A binder for this site on a UPF0033 domain-containing protein from Alphaproteobacteria faces a mixed chemical problem. Nonpolar side chains, which favor burial, lie among lysines, an aspartate and a histidine, which need water or a polar partner. The starting design, a 74-residue minibinder, meets this surface with three helices.

Target sequence: MEKTDNETINWFFKLRMSFMTKVVDIIADYVINAEGLLCPMPVLKLAKKATQVEEGAVILLRATDPMSPLDSEHFCGKKGYEFLGVNVQKIENIEVFLIKIRVKNVKK

Starting binder sequence: SSEVEERDEVVDKVIERAIRQLRKDFKEEGDDDDLLEELVDDLEDFGEDKKERFKKHPDKYEKAYKLQKESLKN

Backbone model:
């Protein structure tokens, strides 16, 4: 393309910003049910699954243990994974944490 | 100091129980030993991190600590 102007550059920035808006809109490639499990079982299931998936895969971990969001964030920090965020779903007075991470640094 | 030692002991027991369960599950599922060793290392590292968190912020993590302690009374 022979030309670039401020509107084209602004379109690129706008497109990049739209991909960073909400965790709830990120599509998970894999789902782990860890509801009802106490620490450390939710993060263990996450760790095992992370060894089985491709680079860049998004894992949704469903958990009810109150430590699960912080445990998952710590795990991501240690492994170099991306901690994308957490949403909370309430079903019949039970809070379910919907934790999304992106696996990185997969060895061949 | 004795309260910190008790919290450390509870975390150690919870992690040891998880490692025992993991080894049992691996025998049933037929997963390889290299994966088992990696997950054991992850659990041990996770236990050390939890001890640090409980030590630095005991009030913040009191509910989580009590849940773990109660789970050992079975």
């Amino acid at each position: 393309m022979e030309k670039t102007d401020n509107e084209t550059i602004n379109w690129f920035f706008k497109l990049r910003m739209s991909f960073m808006t909400k965790v709830v809109d990120i599509i998970a490639d894999y789902v782990i049910n860890a509801e009802g499990l106490l620490c450390p079982m939710p993060v263990l299931k996450l760790a095992k699954k992370a060894t089985q998936v491709e680079e860049g895969a998004v894992i949704l971990l469903r958990a009810t243990d109150p430590m699960s969001p912080l445990d998952s964030e710590h795990f991501c920090g240690k492994k170099g994974y991306e901690f994308l965020g957490v949403n909370v779903q309430k079903i019949e007075n039970i809070e379910v944490f919907l934790i999304k991470i992106r696996v990185k640094n997969v060895k061949k | 100091s004795s309260e910190v030692e008790e919290r450390d002991e509870v975390v150690d027991k919870v992690i040891e129980r998880a490692i025992r369960q993991l080894r049992k599950d691996f025998k049933e599922e037929g997963d390889d030993d290299d994966l088992l060793e990696e997950l054991v290392d992850d659990l041990e590292d996770f236990g050390e991190d939890k001890k640090e968190r409980f030590k630095k912020h005991p009030d913040k993590y009191e509910k989580a600590y009590k849940l773990q302690k109660e789970s050992l009374k079975n």

All structures here are computer models, and their binding effects are predicted rather than measured. Each variant is made from, and compared with, the best design so far. Residues belong to the binder unless identified as the target's.

## Variant 1: positions 50 and 61

With tyrosine in place of Lys50 and phenylalanine in place of Tyr61, predicted binding is greatly improved. On helix 2, Tyr50 gives up the lysine's salt bridge to target Asp71 but keeps target Cys39 and reaches target Met67. On helix 3, Phe61 stays against that methionine while losing target Leu70. Aromatic cover for these sulfur-containing side chains may outweigh the lost charge pair, although neither substitution is isolated. Both are carried forward.

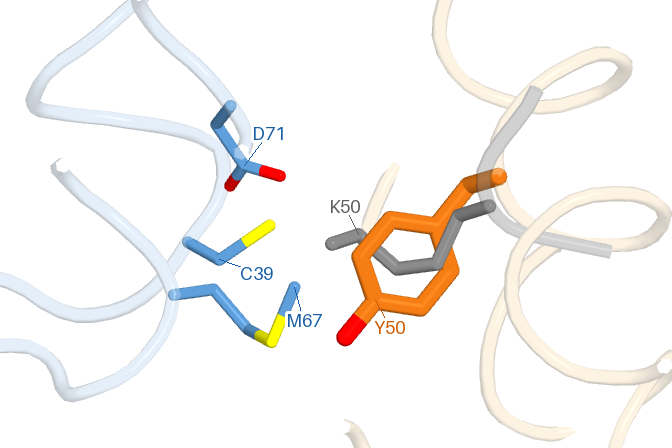
Tyrosine in place of Lys50, with the old side chain in gray, the new one in orange, and target Cys39, Met67 and Asp71 in blue. Here and below, any dashes link polar atoms that lie close in one sampled model; some don't hold up in repeat predictions, and the text doesn't count them.

## Variant 2: positions 26 and 39

Tyrosine in place of both Phe26 and Leu39 is expected to reduce affinity sharply. Phe26, on helix 1, rests against target Lys48, and Leu39, on helix 2, against target Ala47 and Lys48. The variant yields no reliable bound model. Added bulk and hydroxyl groups may suit this packing poorly, and the pair is dropped.

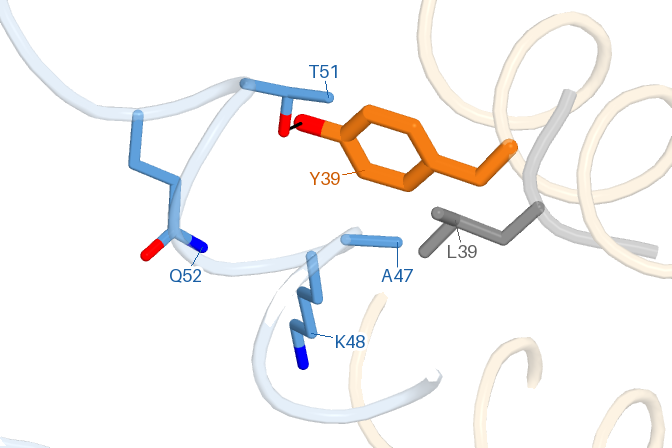
Tyrosine in place of Leu39, with target Ala47, Lys48, Thr51 and Gln52.

## Variant 3: positions 14 and 35

Alanine in place of Val14, together with phenylalanine in place of Leu35, is predicted to be highly damaging. Val14 on helix 1 only grazes target Cys39 and Pro40, whereas Leu35 on helix 2 sits against target Thr51. A rigid ring may fit there less well than leucine, but the variant's placement is too uncertain to tell. Neither substitution is kept.

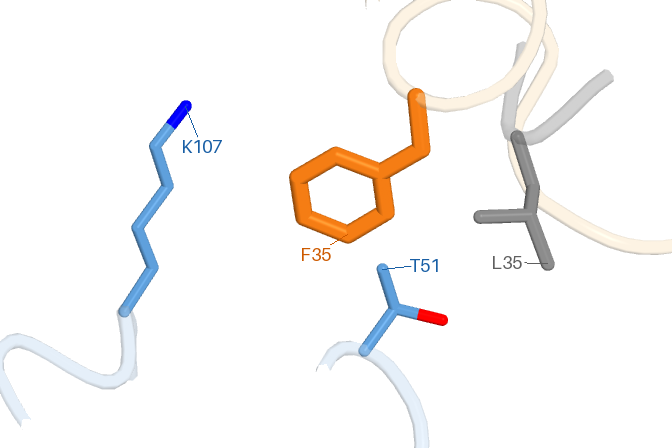
Phenylalanine in place of Leu35, with target Thr51 and Lys107.

## Variant 4: positions 35 and 38

Predicted binding is much reduced by tyrosine in place of Leu35 and arginine in place of Glu38. Tyr35 packs against target Lys48 and Thr51, hydrogen bonding to the threonine and the lysine's backbone. However, Arg38 cannot reproduce the glutamate's salt bridge to target Lys79, and Phe26 loses target Lys48. The new hydrogen bonds apparently fail to offset these losses, and the variant is set aside.

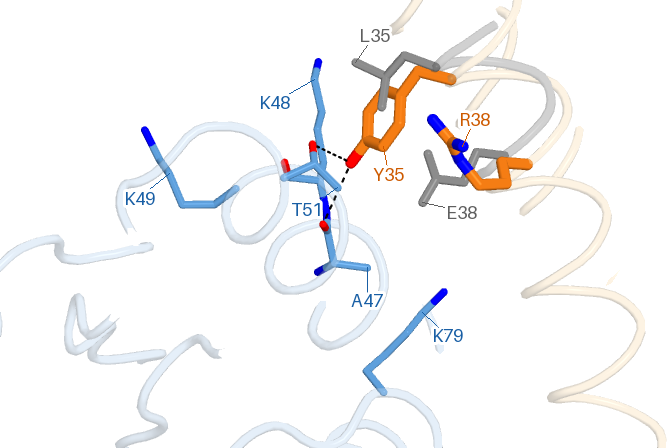
Tyrosine in place of Leu35 and arginine in place of Glu38, with target residues including Lys48, Thr51 and Lys79.

## Variant 5: positions 14 and 61

Isoleucine in place of Val14 and tyrosine in place of Phe61 are together expected to reduce affinity substantially. Position 14 still only brushes target Cys39 and Pro40, and the restored tyrosine still meets target Met67, so local contacts do not explain the result. Elsewhere, Asp45, Lys60 and Lys63 lose target Lys78, Leu70 and Pro66, respectively. Val14 and Phe61 stay.

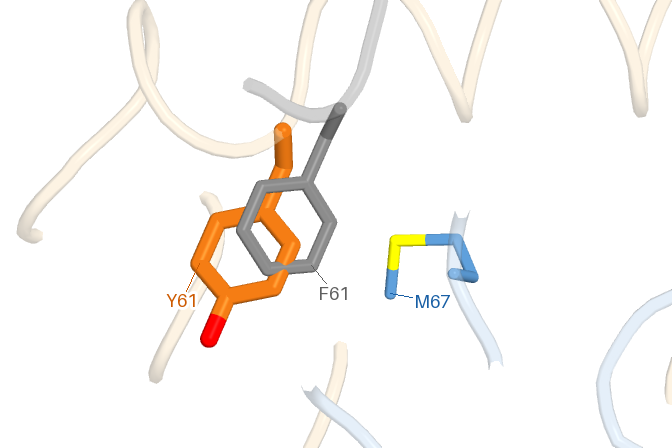
Tyrosine in place of Phe61, with target Met67.

## Variant 6: positions 45 and 68

The variant with asparagine in place of Asp45 and leucine in place of Gln68 has far weaker predicted binding. On helix 2, the neutral amide cannot maintain the salt bridge to target Lys78. On helix 3, Leu68 packs against target Cys39, which glutamine scarcely reaches, but Lys60 and Lys63 again lose their contacts. The missing charge plausibly contributes, and both substitutions are discarded.

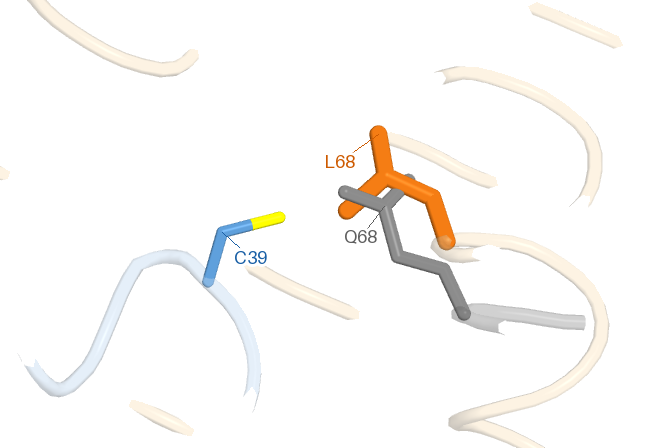
Leucine in place of Gln68, with target Cys39.

## Variant 7: positions 50 and 53

Phenylalanine in place of Tyr50, with lysine in place of Arg53, is predicted to be severely damaging. Tyr50 covers target Cys39 and Met67, while Arg53 on helix 2 pairs with target Asp71 and lies against target His74. No dependable complex emerges for the variant. Despite looking conservative, these substitutions remove a hydroxyl and a flat guanidinium group, either of which may matter. Neither is retained.

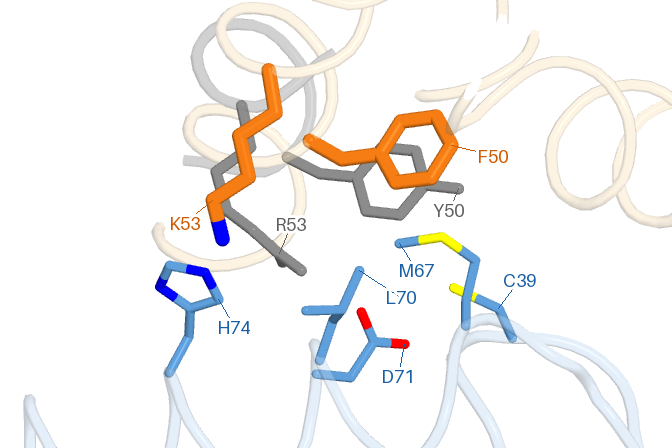
Lysine in place of Arg53 and phenylalanine in place of Tyr50, with target Cys39, Met67, Leu70, Asp71 and His74.

## Variant 8: positions 42 and 64

With serine in place of Asp42 and leucine in place of Ala64, predicted binding falls steeply. Ser42 on helix 2 loses the salt bridge to target Lys79. Leu64 on helix 3 adds target Pro66 to the alanine's contact with target Met67, yet Asp45, Lys60 and Lys63 lose their partners. The larger side chain may shift the binder, and serine offers little to replace the charge. The pair is dropped.

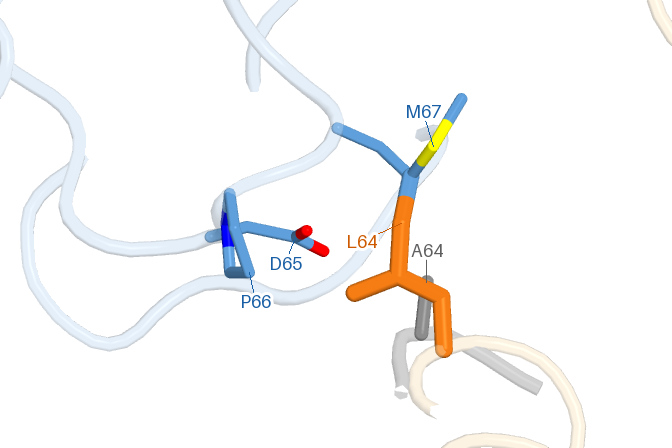
Leucine in place of Ala64, with target Asp65, Pro66 and Met67.

## Variant 9: positions 26 and 29

Isoleucine in place of Phe26 and arginine in place of Glu29 are expected to reduce affinity greatly. Both original helix 1 residues engage target Lys48, by packing and by a salt bridge, respectively. Ile26 makes no lasting contact, and Arg29 brings a positive charge near the lysine, which probably repels it. Tyr50 also loses target Met67. The best design so far stands.

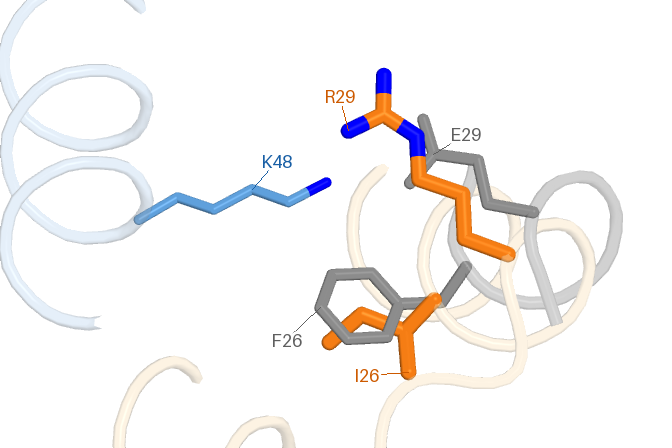
Arginine in place of Glu29 and isoleucine in place of Phe26, with target Lys48.

## Variant 10: positions 26 and 46

Predicted binding is strongly reduced with aspartate in place of Phe26 and asparagine in place of Phe46. Asp26 finds no stable partner, despite a charge complementary to target Lys48. Phe46, in the middle of helix 2, covers target Cys39, Pro40, Val43 and Asp71, an area that the small, polar asparagine only skims. Lost nonpolar packing is the likely cost, and both phenylalanines stay.

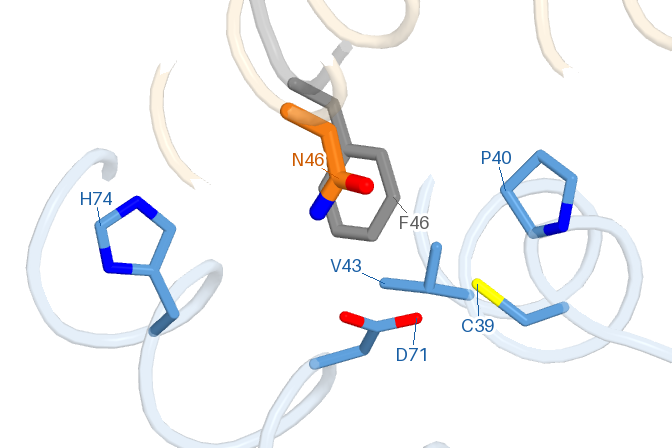
Asparagine in place of Phe46, with target Cys39, Pro40, Val43, Asp71 and His74.

## Variant 11: positions 46 and 50

Glutamate in place of Phe46, combined with tryptophan in place of Tyr50, is predicted to be very damaging. The original rings share target Cys39, and the variant has no trustworthy bound arrangement. Glutamate would bring a negative charge to a largely nonpolar patch beside target Asp71, while tryptophan may be too large near target Met67. Neither goes forward.

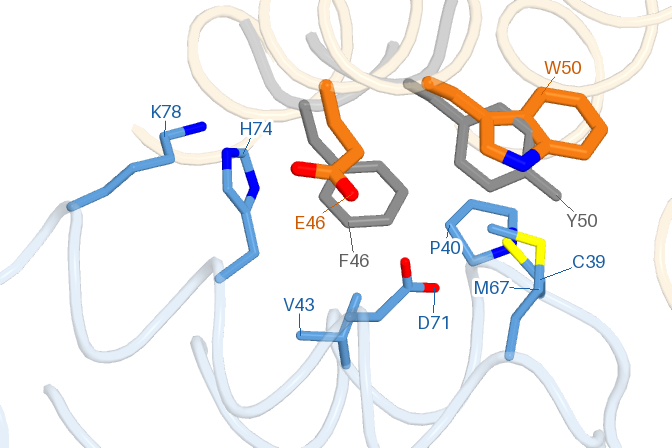
Glutamate in place of Phe46 and tryptophan in place of Tyr50, with target residues including Cys39, Pro40, Val43, Met67 and Asp71.

## Variant 12: positions 43 and 53

A large loss of affinity is expected from isoleucine in place of Leu43 and lysine in place of Arg53. Leu43 on helix 2 lies against target Pro40 and Leu44, where branching closer to the backbone could spoil the fit. As in variant 7, a design carrying Lys53 cannot be placed reliably, which suggests that charge alone does not replace arginine at target Asp71. The variant is discarded.

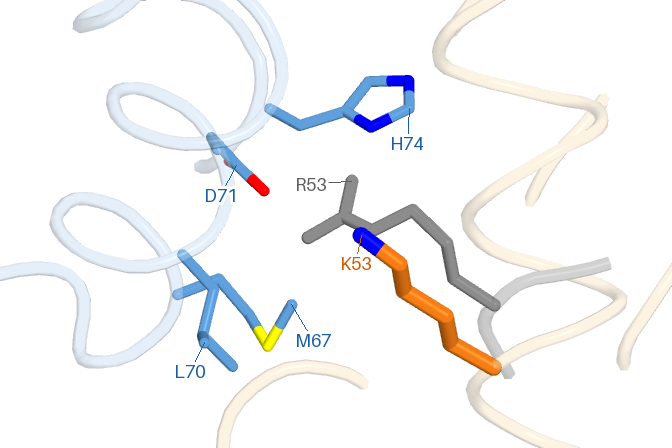
Lysine in place of Arg53, with target Met67, Leu70, Asp71 and His74.

## Variant 13: positions 29 and 35

With methionine in place of Glu29 and tyrosine in place of Leu35, predicted binding is again much reduced. Methionine cannot form the salt bridge to target Lys48, and the variant's binding position is unresolved. As in variants 3 and 4, a ring replaces the leucine against target Thr51, hinting that this spot prefers an aliphatic side chain. Glu29 and Leu35 remain.

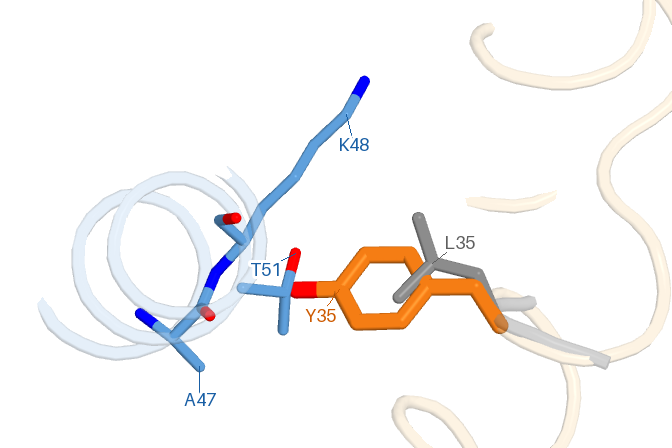
Tyrosine in place of Leu35, with the variant overlaid on the earlier design's pose beside target Ala47, Lys48 and Thr51.

## Variant 14: positions 46 and 68

Histidine in place of Phe46 and asparagine in place of Gln68 are expected to reduce affinity markedly. Gln68 only grazes target Cys39, so the change to Phe46 and its broad contact is the likelier cause, although no reliable complex is available to confirm this. Histidine keeps a ring but may be too polar beside target Pro40 and Val43. Neither substitution is adopted.

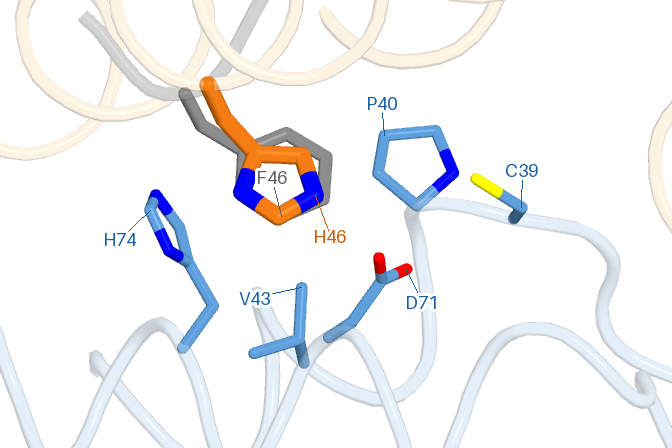
Histidine in place of Phe46, with target Cys39, Pro40, Val43, Asp71 and His74.

## Variant 15: positions 42 and 53

The combination of glycine in place of Asp42 and leucine in place of Arg53 is predicted to be highly damaging. The salt bridges to target Lys79 and Asp71 disappear, as does packing against target His74, and Leu53 makes only glancing contact with target Met67. Glycine may also destabilize helix 2. A new contact between Gln21 and target Met41 apparently does not compensate, and the pair is dropped.

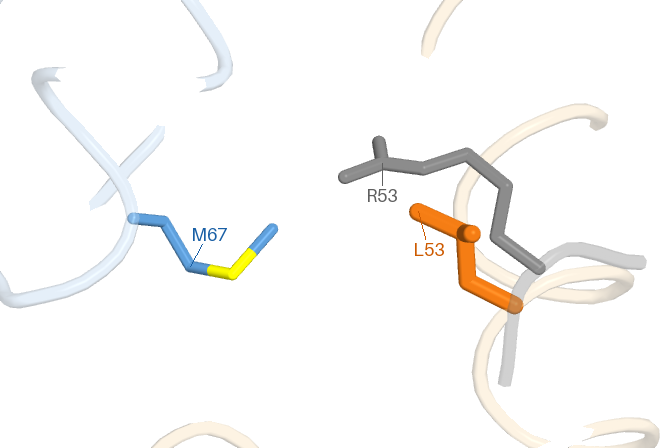
Leucine in place of Arg53 near target Met67, with the old binder overlaid on the new pose.

## Variant 16: positions 67 and 68

Arginine in place of Leu67 and methionine in place of Gln68 are expected to enhance affinity. On helix 3, Arg67 gives up target Leu38, keeps target Pro66 and forms a salt bridge with target Asp65. Met68, like the glutamine, hardly reaches target Cys39. Meanwhile, Phe46 leaves target Cys39, Pro40 and Asp71 and gains target Phe75, while Tyr50 gains target Pro40 and a hydrogen bond to target Asp71. The benefit could come from the new charge pair or from this repacking. Both substitutions are carried forward.

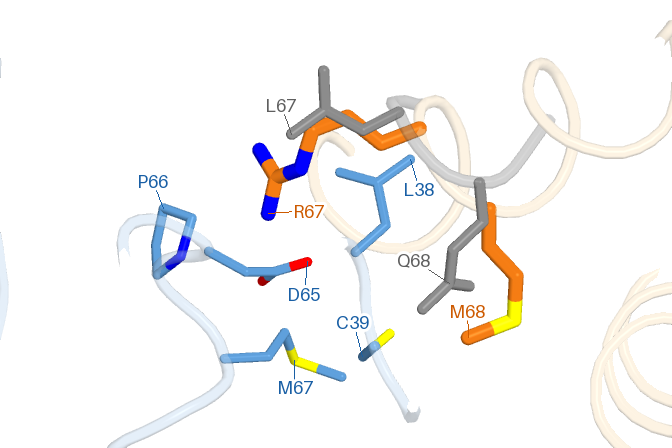
Arginine in place of Leu67 and methionine in place of Gln68, with target Leu38, Cys39, Asp65, Pro66 and Met67.

## Variant 17: positions 46 and 49

With isoleucine in place of Phe46 and alanine in place of Asp49, predicted binding is improved. Phe46 by now contacts target Val43, His74 and Phe75, whereas Ile46 sits against target Asp71 and His74 and, unlike the earlier replacements, remains nonpolar. Ala49 keeps the contact with target His74 while removing a negative charge close to target Asp71, probably relieving repulsion. Nearby, Asp41 gains a salt bridge and a backbone hydrogen bond with target Lys78, and Asp42 reaches target Phe75. The pair joins the best design so far.

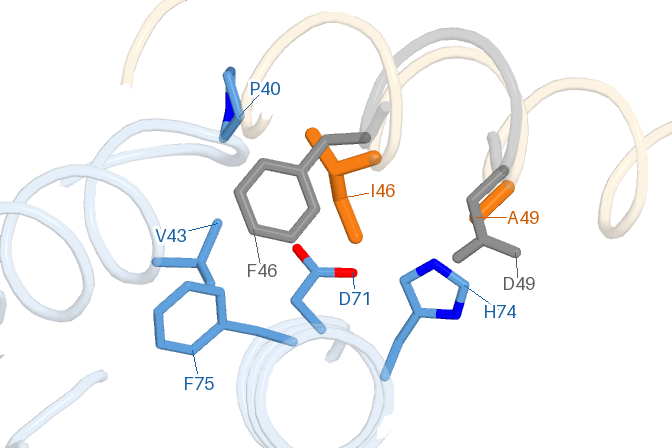
Isoleucine in place of Phe46 and alanine in place of Asp49, with target Pro40, Val43, Asp71, His74 and Phe75.

## Variant 18: positions 29 and 42

Proline in place of Glu29 and isoleucine in place of Asp42 are predicted to be tolerated, with little net change. Pro29 loses the salt bridge to target Lys48, and Ile42 loses those to target Lys78 and Lys79. Ile42 keeps target Phe75 and adds target Ala47, while Leu39 gains target Leu44. Nonpolar packing may thus replace the charge pairs here, as serine and glycine at position 42 apparently could not. With no clear gain, the variant is not kept.

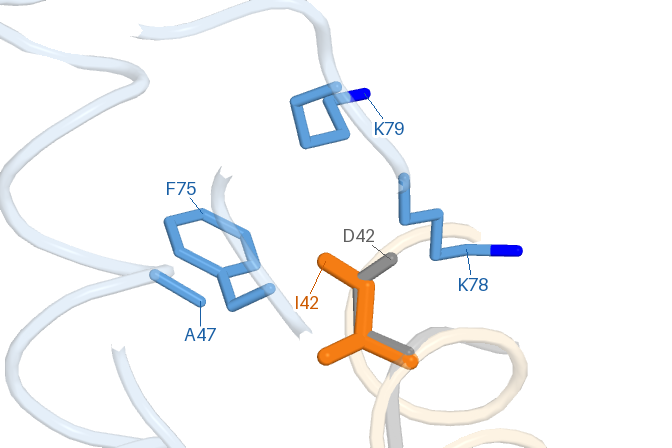
Isoleucine in place of Asp42, with target Ala47, Phe75, Lys78 and Lys79.

## Variant 19: positions 34 and 62

Predicted binding is essentially unchanged by alanine in place of Asp34 and arginine in place of Glu62. These positions, on helices 2 and 3, make no persistent contact with the target before or after, which probably explains why their charges matter so little. Neither substitution is carried forward.

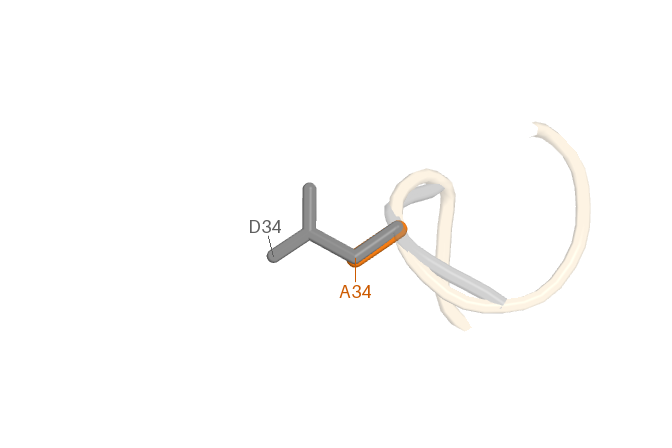
Alanine in place of Asp34, with no target residue near enough to be drawn.

## What the predictions favor at this site

The best design overall is variant 17, which carries Ile46, Ala49, Tyr50, Phe61, Arg67 and Met68. Its interface is modelled with confidence, and its predicted binding is far better than that of the starting design.

Final binder sequence: SSEVEERDEVVDKVIERAIRQLRKDFKEEGDDDDLLEELVDDLEDIGEAYKERFKKHPDKFEKAYKRMKESLKN

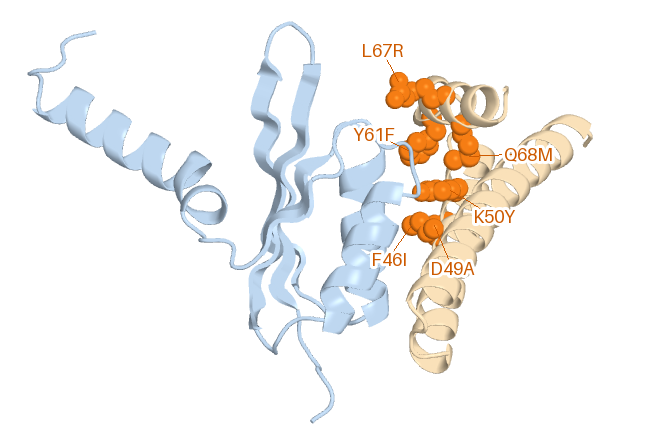
The whole final complex, with the target in pale blue, the binder in pale orange and side chains that differ from the start as orange spheres.

Because substitutions came in pairs, preferences at single positions are inferences. Helix 2 carries most of the interface. The predictions favor leucines at 35, 39 and 43 along target Thr51, Lys48, Ala47, Leu44 and Pro40, with Ile15, Ala18 and Leu22 also covering the last two. They favor a nonpolar residue at 46, a small uncharged one at 49, tyrosine at 50 across target Cys39, Pro40, Met67 and Asp71, and arginine at 53 to pair with that aspartate. Phe54, Phe61 and Ala64 surround target Met67. Arg67 may help, although its salt bridge is not evident in the final model.

Near target Lys48, Lys78 and Lys79, the predictions favor acidic residues at 29, 38, 41, 42 and 45, though those at 29 and 42 appear dispensable when nonpolar packing compensates. They argue against positive charges facing these lysines, a negative charge beside target Asp71, polar residues at 46, aromatic rings at 35 or 39, and replacing Phe26, Tyr50 or Arg53.